Researcher: Which surface does this minibinder cover on its target, the Retrotransposon Copia-like N-terminal domain-containing protein from Lyophyllaceae?

Target: MSNPNLFLLPPAEKFDGTNWIDWKTTIINAARAKGLLGYFGGQITCPTPDPTATATSYWGSPNPTHEEWLQRDAYAQGMITLNVVNPVGQGVIMDGTAAETWESLTTLRDAKSDLALINAEETLGAIKYTEGADIEKHFSAMREAWAAANGQGADIQDKKFRVYVLKSMPKSWSILHLGHIPCEDHASAFCFDEQRQTSRAPPGAQVHEPT

Starting binder: SDDDEEIKRLKKAALILIDQLFDDPQDEDFKFLIKVMKKMTNPKDLKILIKLIKFLLENDSKYKEMNKQ

Modeller: A mostly helical face, where hydrophobic F139, V165, L166 and W173 lie alongside charged R143, D158 and R162. Residues numbered above 69 are always the target's; the others discussed are the binder's. All structures and binding effects here are computed, with none measured in a laboratory.

Researcher: The starting binder is our first incumbent, the design to beat. What happens with L33M, where a helix 2 leucine rests against target L166?

Modeller: The modelled interaction gets much weaker. Methionine still meets L166, but the binder shifts, and its F32 and K35 lose target H177. Leucine's branched shape may help seat this helix.

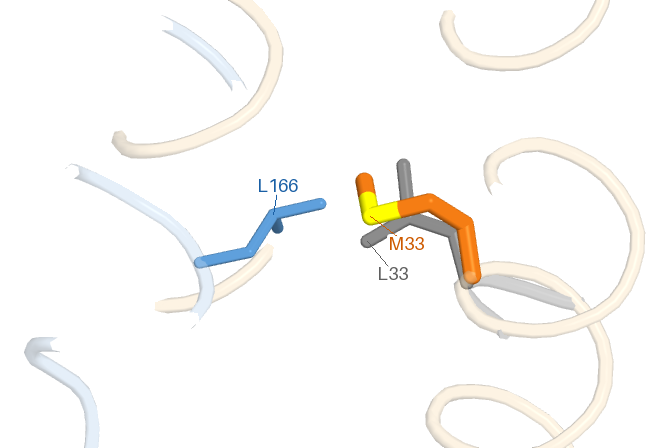
L33M beside target L166, with the old side chain gray (overlaid on the new pose), the new one orange and the target blue. Here and below, any dashes link polar atoms that lie close in one sampled model; the text follows the consensus of the predictions, so the two can differ.

Researcher: L52, in helix 3, nestles among target F139, V165, M169 and W173. How does L52Q fare?

Modeller: It is predicted to bind more weakly. Glutamine keeps those neighbours except W173, the pose moves, and binder F32 leaves L166. A polar amide probably suits this greasy patch poorly.

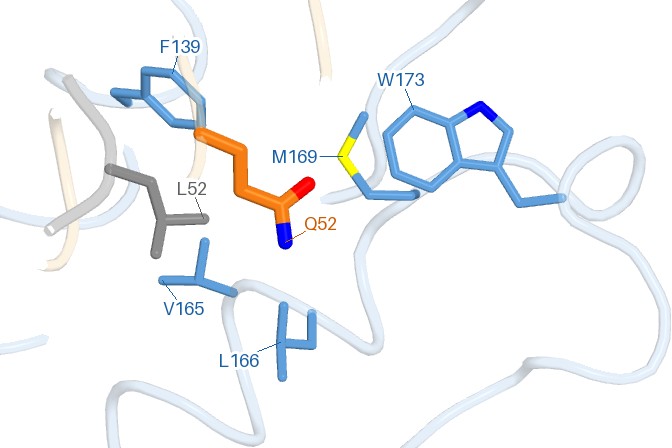
L52Q among target F139, V165, L166, M169 and W173.

Researcher: And V36T, at a helix 2 valine touching target W173 and H177?

Modeller: Predicted binding is essentially unchanged, so the incumbent stays. Threonine retains W173 without H177; its similar shape may be enough.

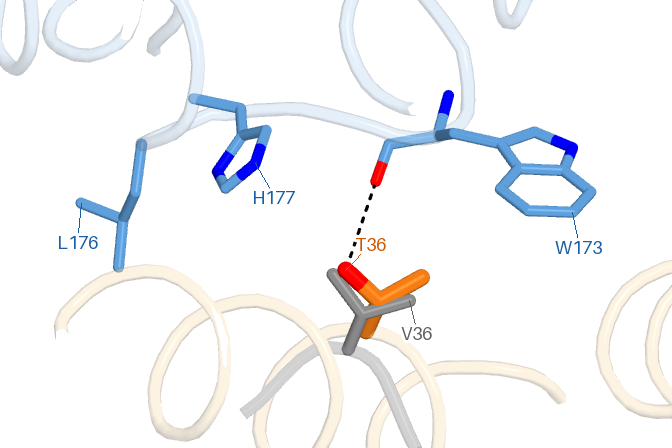
V36T with target W173, L176 and H177.

Researcher: F32, on the same helix, lies against target L166, W173 and H177. What does F32H do?

Modeller: It greatly weakens the modelled interaction. In a shifted pose, histidine instead touches L178 and hydrogen-bonds to the I175 backbone, while binder D29 loses its salt bridge to R162. The original site seems to need a more hydrophobic ring.

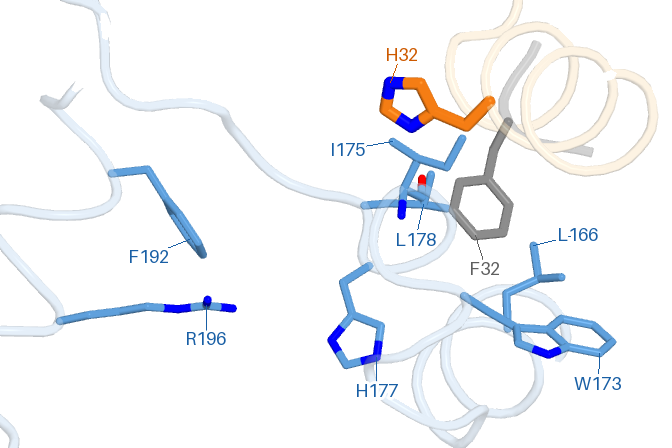
F32H with target L166, W173, H177 and nearby residues.

Researcher: Next is D29Q. This helix 2 aspartate contacts target L166 and forms that bridge to R162.

Modeller: The modelled interaction holds about level, and D29 stays. Glutamine keeps L166 and hydrogen-bonds to R162, perhaps offsetting the lost charge, although binder D27 loses its own R162 bridge and F32 loses L166.

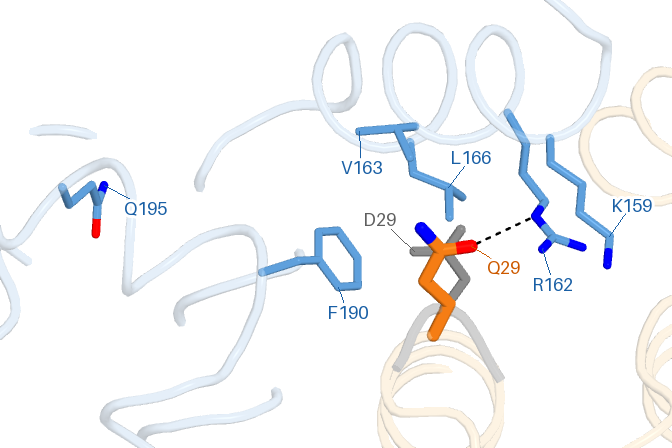
D29Q with target R162, L166 and their neighbours.

Researcher: What about I48M, where helix 3 meets target I135?

Modeller: This design is predicted to bind more weakly. Methionine reaches Y129 and W173 as well as I135, and the binder moves. Those contacts leave the decline unexplained.

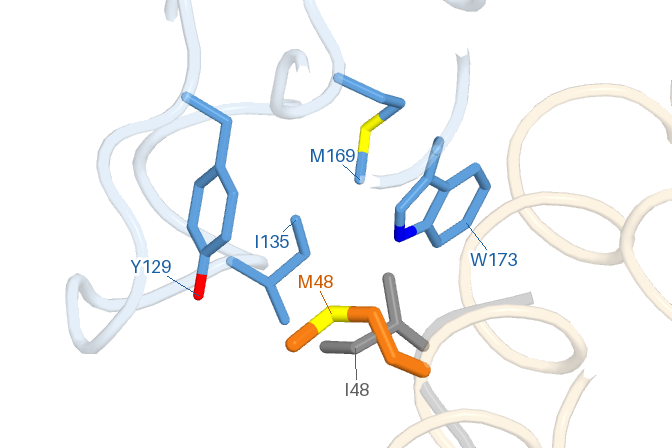
I48M among target Y129, I135, M169 and W173.

Researcher: Further along helix 3, F55 sits against target F139, R143, F161 and V165. What follows from F55V?

Modeller: A far weaker modelled interaction. The binder cannot be placed reliably, so its new contacts are unknown. Valine is presumably too short to fill the ring's space.

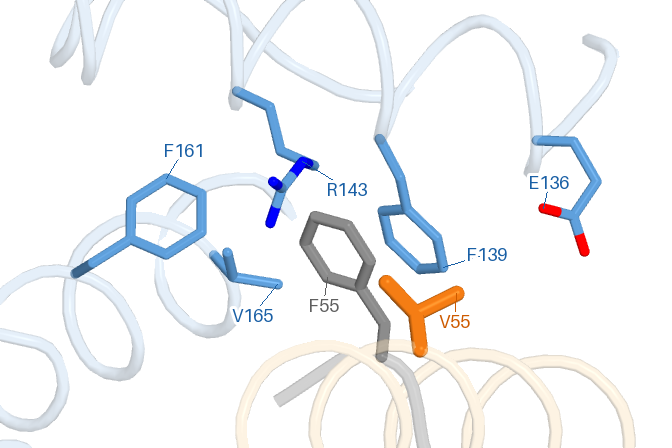
F55V with target E136, F139, R143, F161 and V165.

Researcher: K51D reverses a helix 3 charge. The lysine only grazes target I135, E136 and F139.

Modeller: Predicted binding hardly changes, and K51 remains. The pose adjusts, with aspartate near the similarly negative E136. Any repulsion appears to cost little at this lightly engaged position.

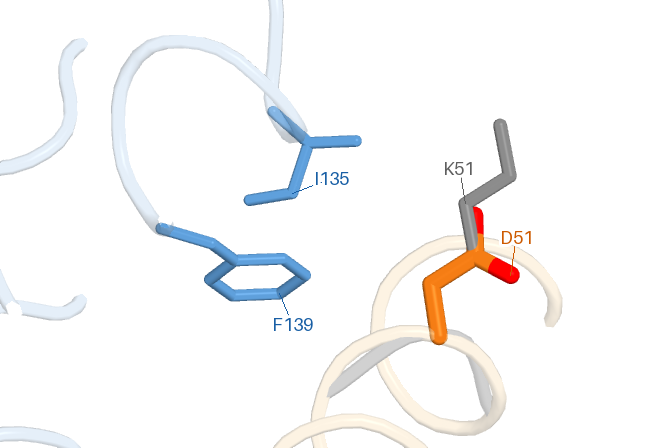
K51D near target I135 and F139, with the old binder overlaid on the new pose.

Researcher: How does F32E compare, replacing the ring against target L166, W173 and H177 with an acid?

Modeller: It is predicted to bind much more weakly. Glutamate touches L178 instead, and the displaced binder loses D29's links to R162 and L166. As with histidine, losing the hydrophobic ring probably unseats helix 2.

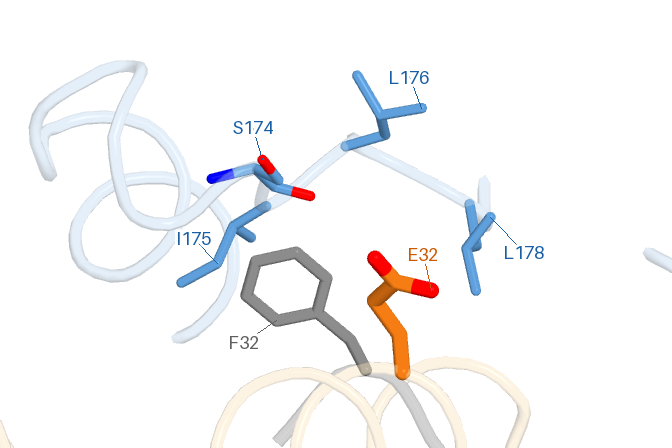
F32E near target S174, I175, L176 and L178, with the old binder superimposed.

Researcher: And L33F, putting a ring where leucine meets target L166?

Modeller: The modelled interaction weakens sharply. Phenylalanine keeps L166, but the binder shifts: D27 loses its R162 bridge, D29 leaves L166 and V36 leaves W173. Together with L33M, this suggests that shape matters here beyond hydrophobicity.

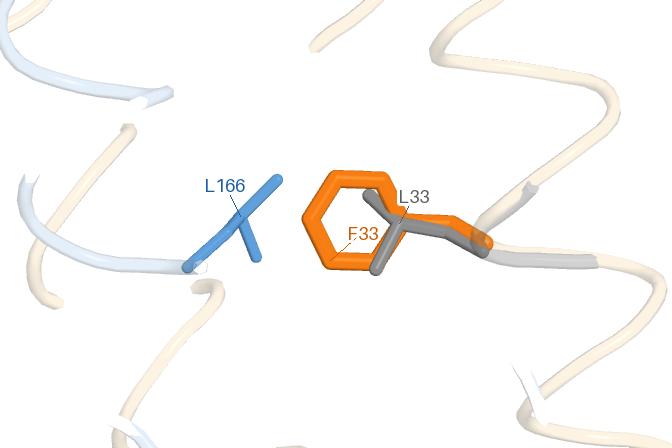
L33F beside target L166, with the old binder superimposed.

Researcher: The next round is T41N, at a loop residue with no consistent target contact.

Modeller: There is no appreciable change in predicted binding, and T41 is kept. Asparagine finds no lasting partner either, which is probably why.

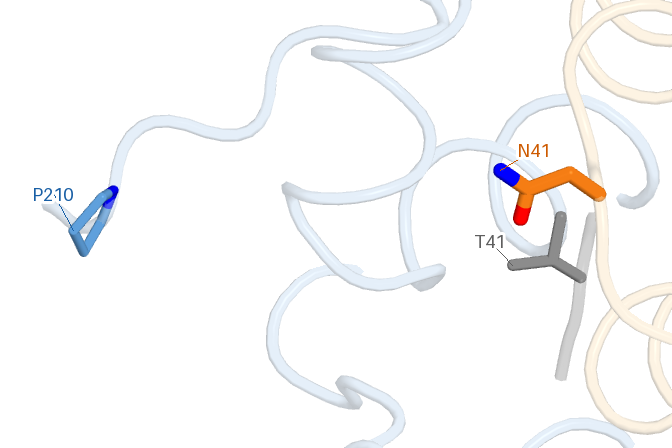
T41N with target P210.

Researcher: What does F55M do to the site against target F139, R143, F161 and V165?

Modeller: The modelled interaction gets weaker. Methionine lies against I135, E136 and F139 in an altered pose. Binder L21 gains a backbone hydrogen bond with R162, but D27 and D29 lose their salt bridges there. A flexible chain apparently cannot replace the broad ring, though it costs less than valine.

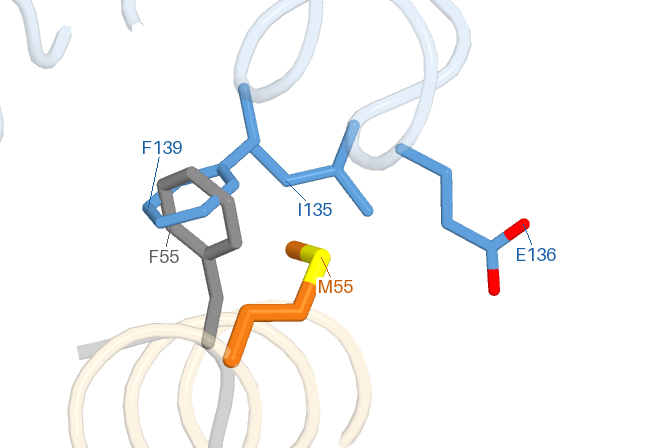
F55M with target I135, E136 and F139, with the old binder superimposed.

Researcher: F22, in a loop, leans on target R162. What about F22M?

Modeller: Predicted binding is about the same, leaving the incumbent in place. Methionine also leans on R162, although the binder shifts and K35 loses H177. This contact seems not to require a ring.

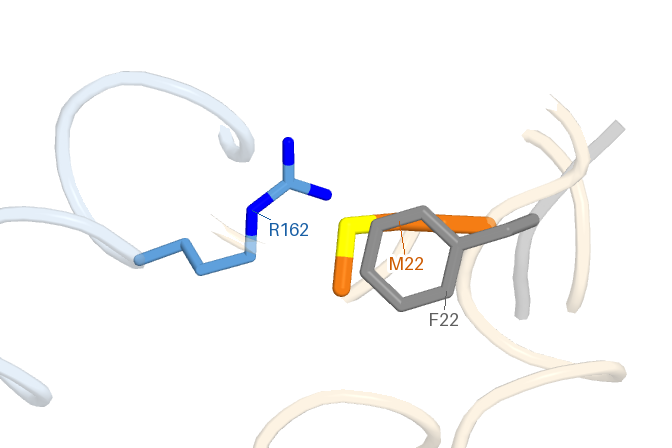
F22M beside target R162.

Researcher: K62E reverses a charge in helix 4, where the lysine has no regular target partner.

Modeller: This design is predicted to bind more tightly and becomes the incumbent. The pose shifts, and glutamate just brushes target D158 and K159. Replacing a positive charge with a negative one near K159 may help, though such light contact makes that uncertain.

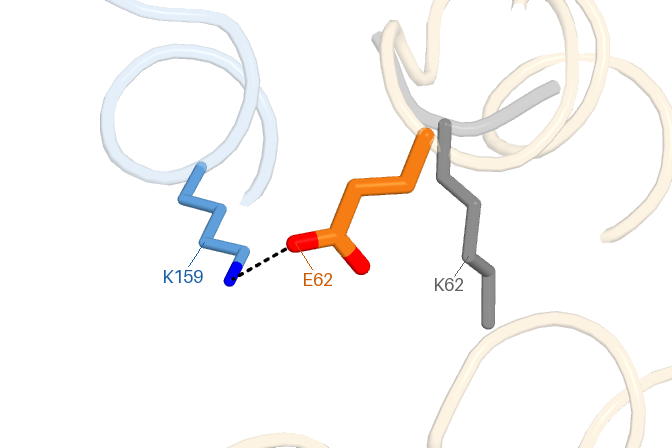
K62E near target K159, with the old binder superimposed.

Researcher: With E62 carried forward, what does K39R do? This helix 2 lysine skims target L176, G179 and H180.

Modeller: The modelled interaction gets stronger, so R39 joins the incumbent. Arginine hydrogen-bonds to the backbones of L176, G179 and H180, resting against them and I181. As the binder resettles, its E58 gains a salt bridge to R143. Arginine's broad guanidinium group can probably span backbone carbonyls that lysine's amine cannot reach together.

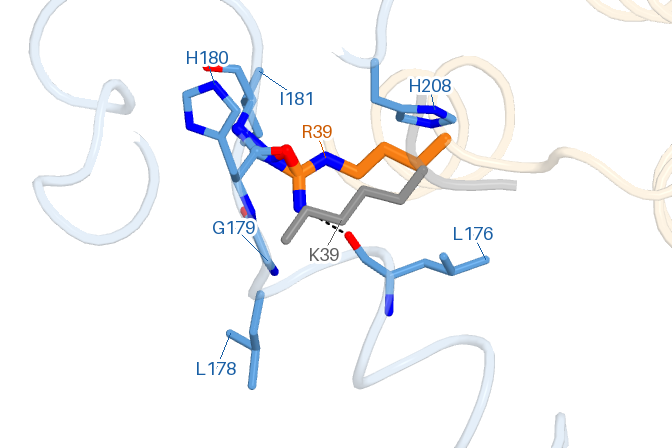
K39R with target L176, G179, H180, I181 and nearby residues.

Researcher: L33M now comes up on this incumbent, with the leucine still against target L166.

Modeller: The variant is predicted to bind more weakly. Methionine holds L166 and binder I48 gains W173, but in the shifted pose D29 no longer rests against R162, nor V36 against L176. Again, leucine seems to position the helix better.

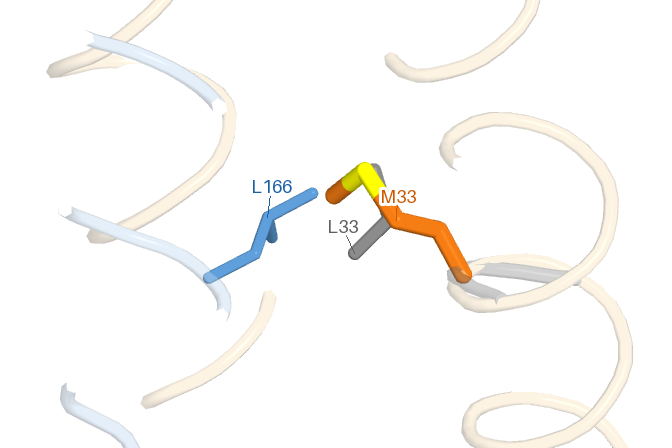
L33M beside target L166, with the incumbent overlaid on the new pose.

Researcher: And F32K, placing a positive charge where the ring meets target L166, W173 and H177?

Modeller: The modelled interaction becomes far weaker. Lysine makes no stable contact, the binder moves, and R39 loses its hydrogen bond to L176. With histidine and glutamate also costly, the likely need is a large hydrophobic side chain.

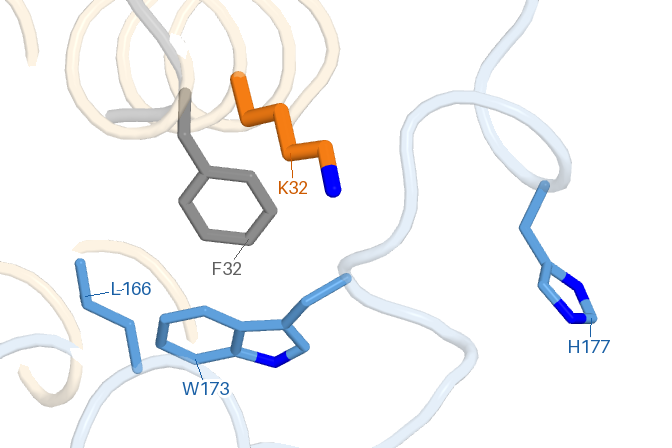
F32K with target L166, W173 and H177.

Researcher: Which design comes out best overall?

Modeller: The one carrying the substitutions K39R and K62E: SDDDEEIKRLKKAALILIDQLFDDPQDEDFKFLIKVMKRMTNPKDLKILIKLIKFLLENDSEYKEMNKQ

It is predicted to bind more tightly than the starting binder. Its interface is modelled with confidence, and there E62 forms a salt bridge with target K159.

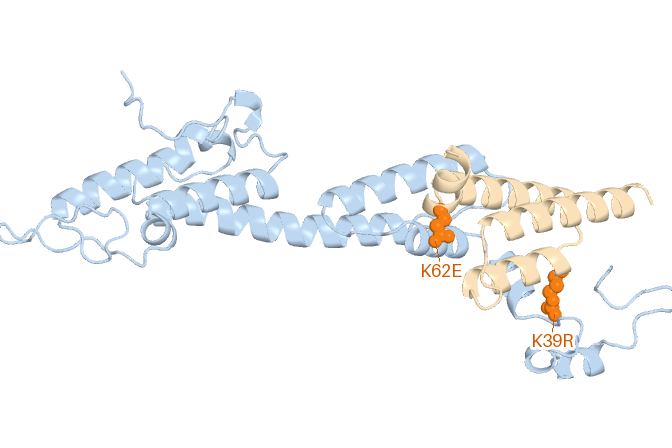
The final complex, with the target pale blue, the binder pale orange and the K39R and K62E side chains as orange spheres.

Researcher: What does this target want from a binder?

Modeller: The predictions favor a closely fitted hydrophobic centre: phenylalanine at 32 against target L166, W173 and H177, phenylalanine at 55 against F139, F161 and V165, and leucine at 52 against V165, M169 and W173. Branched L33 and I48 are preferred against L166 and I135, respectively.

Around that centre, they favor arginine at 39 to bond with the target backbone at L176, G179 and H180, and glutamate at 62 near K159. Binder D27 and D29 pair with R162, and E58 with R143. Positions 22, 29, 36, 41 and 51 tolerate the substitutions tried, without predicted gain.

They disfavor polar or charged replacements at 32, glutamine at 52, and loss of the ring at 55. Even hydrophobic swaps at 33 and 48 weaken the modelled interaction, so fit appears to matter more than reaching extra neighbours.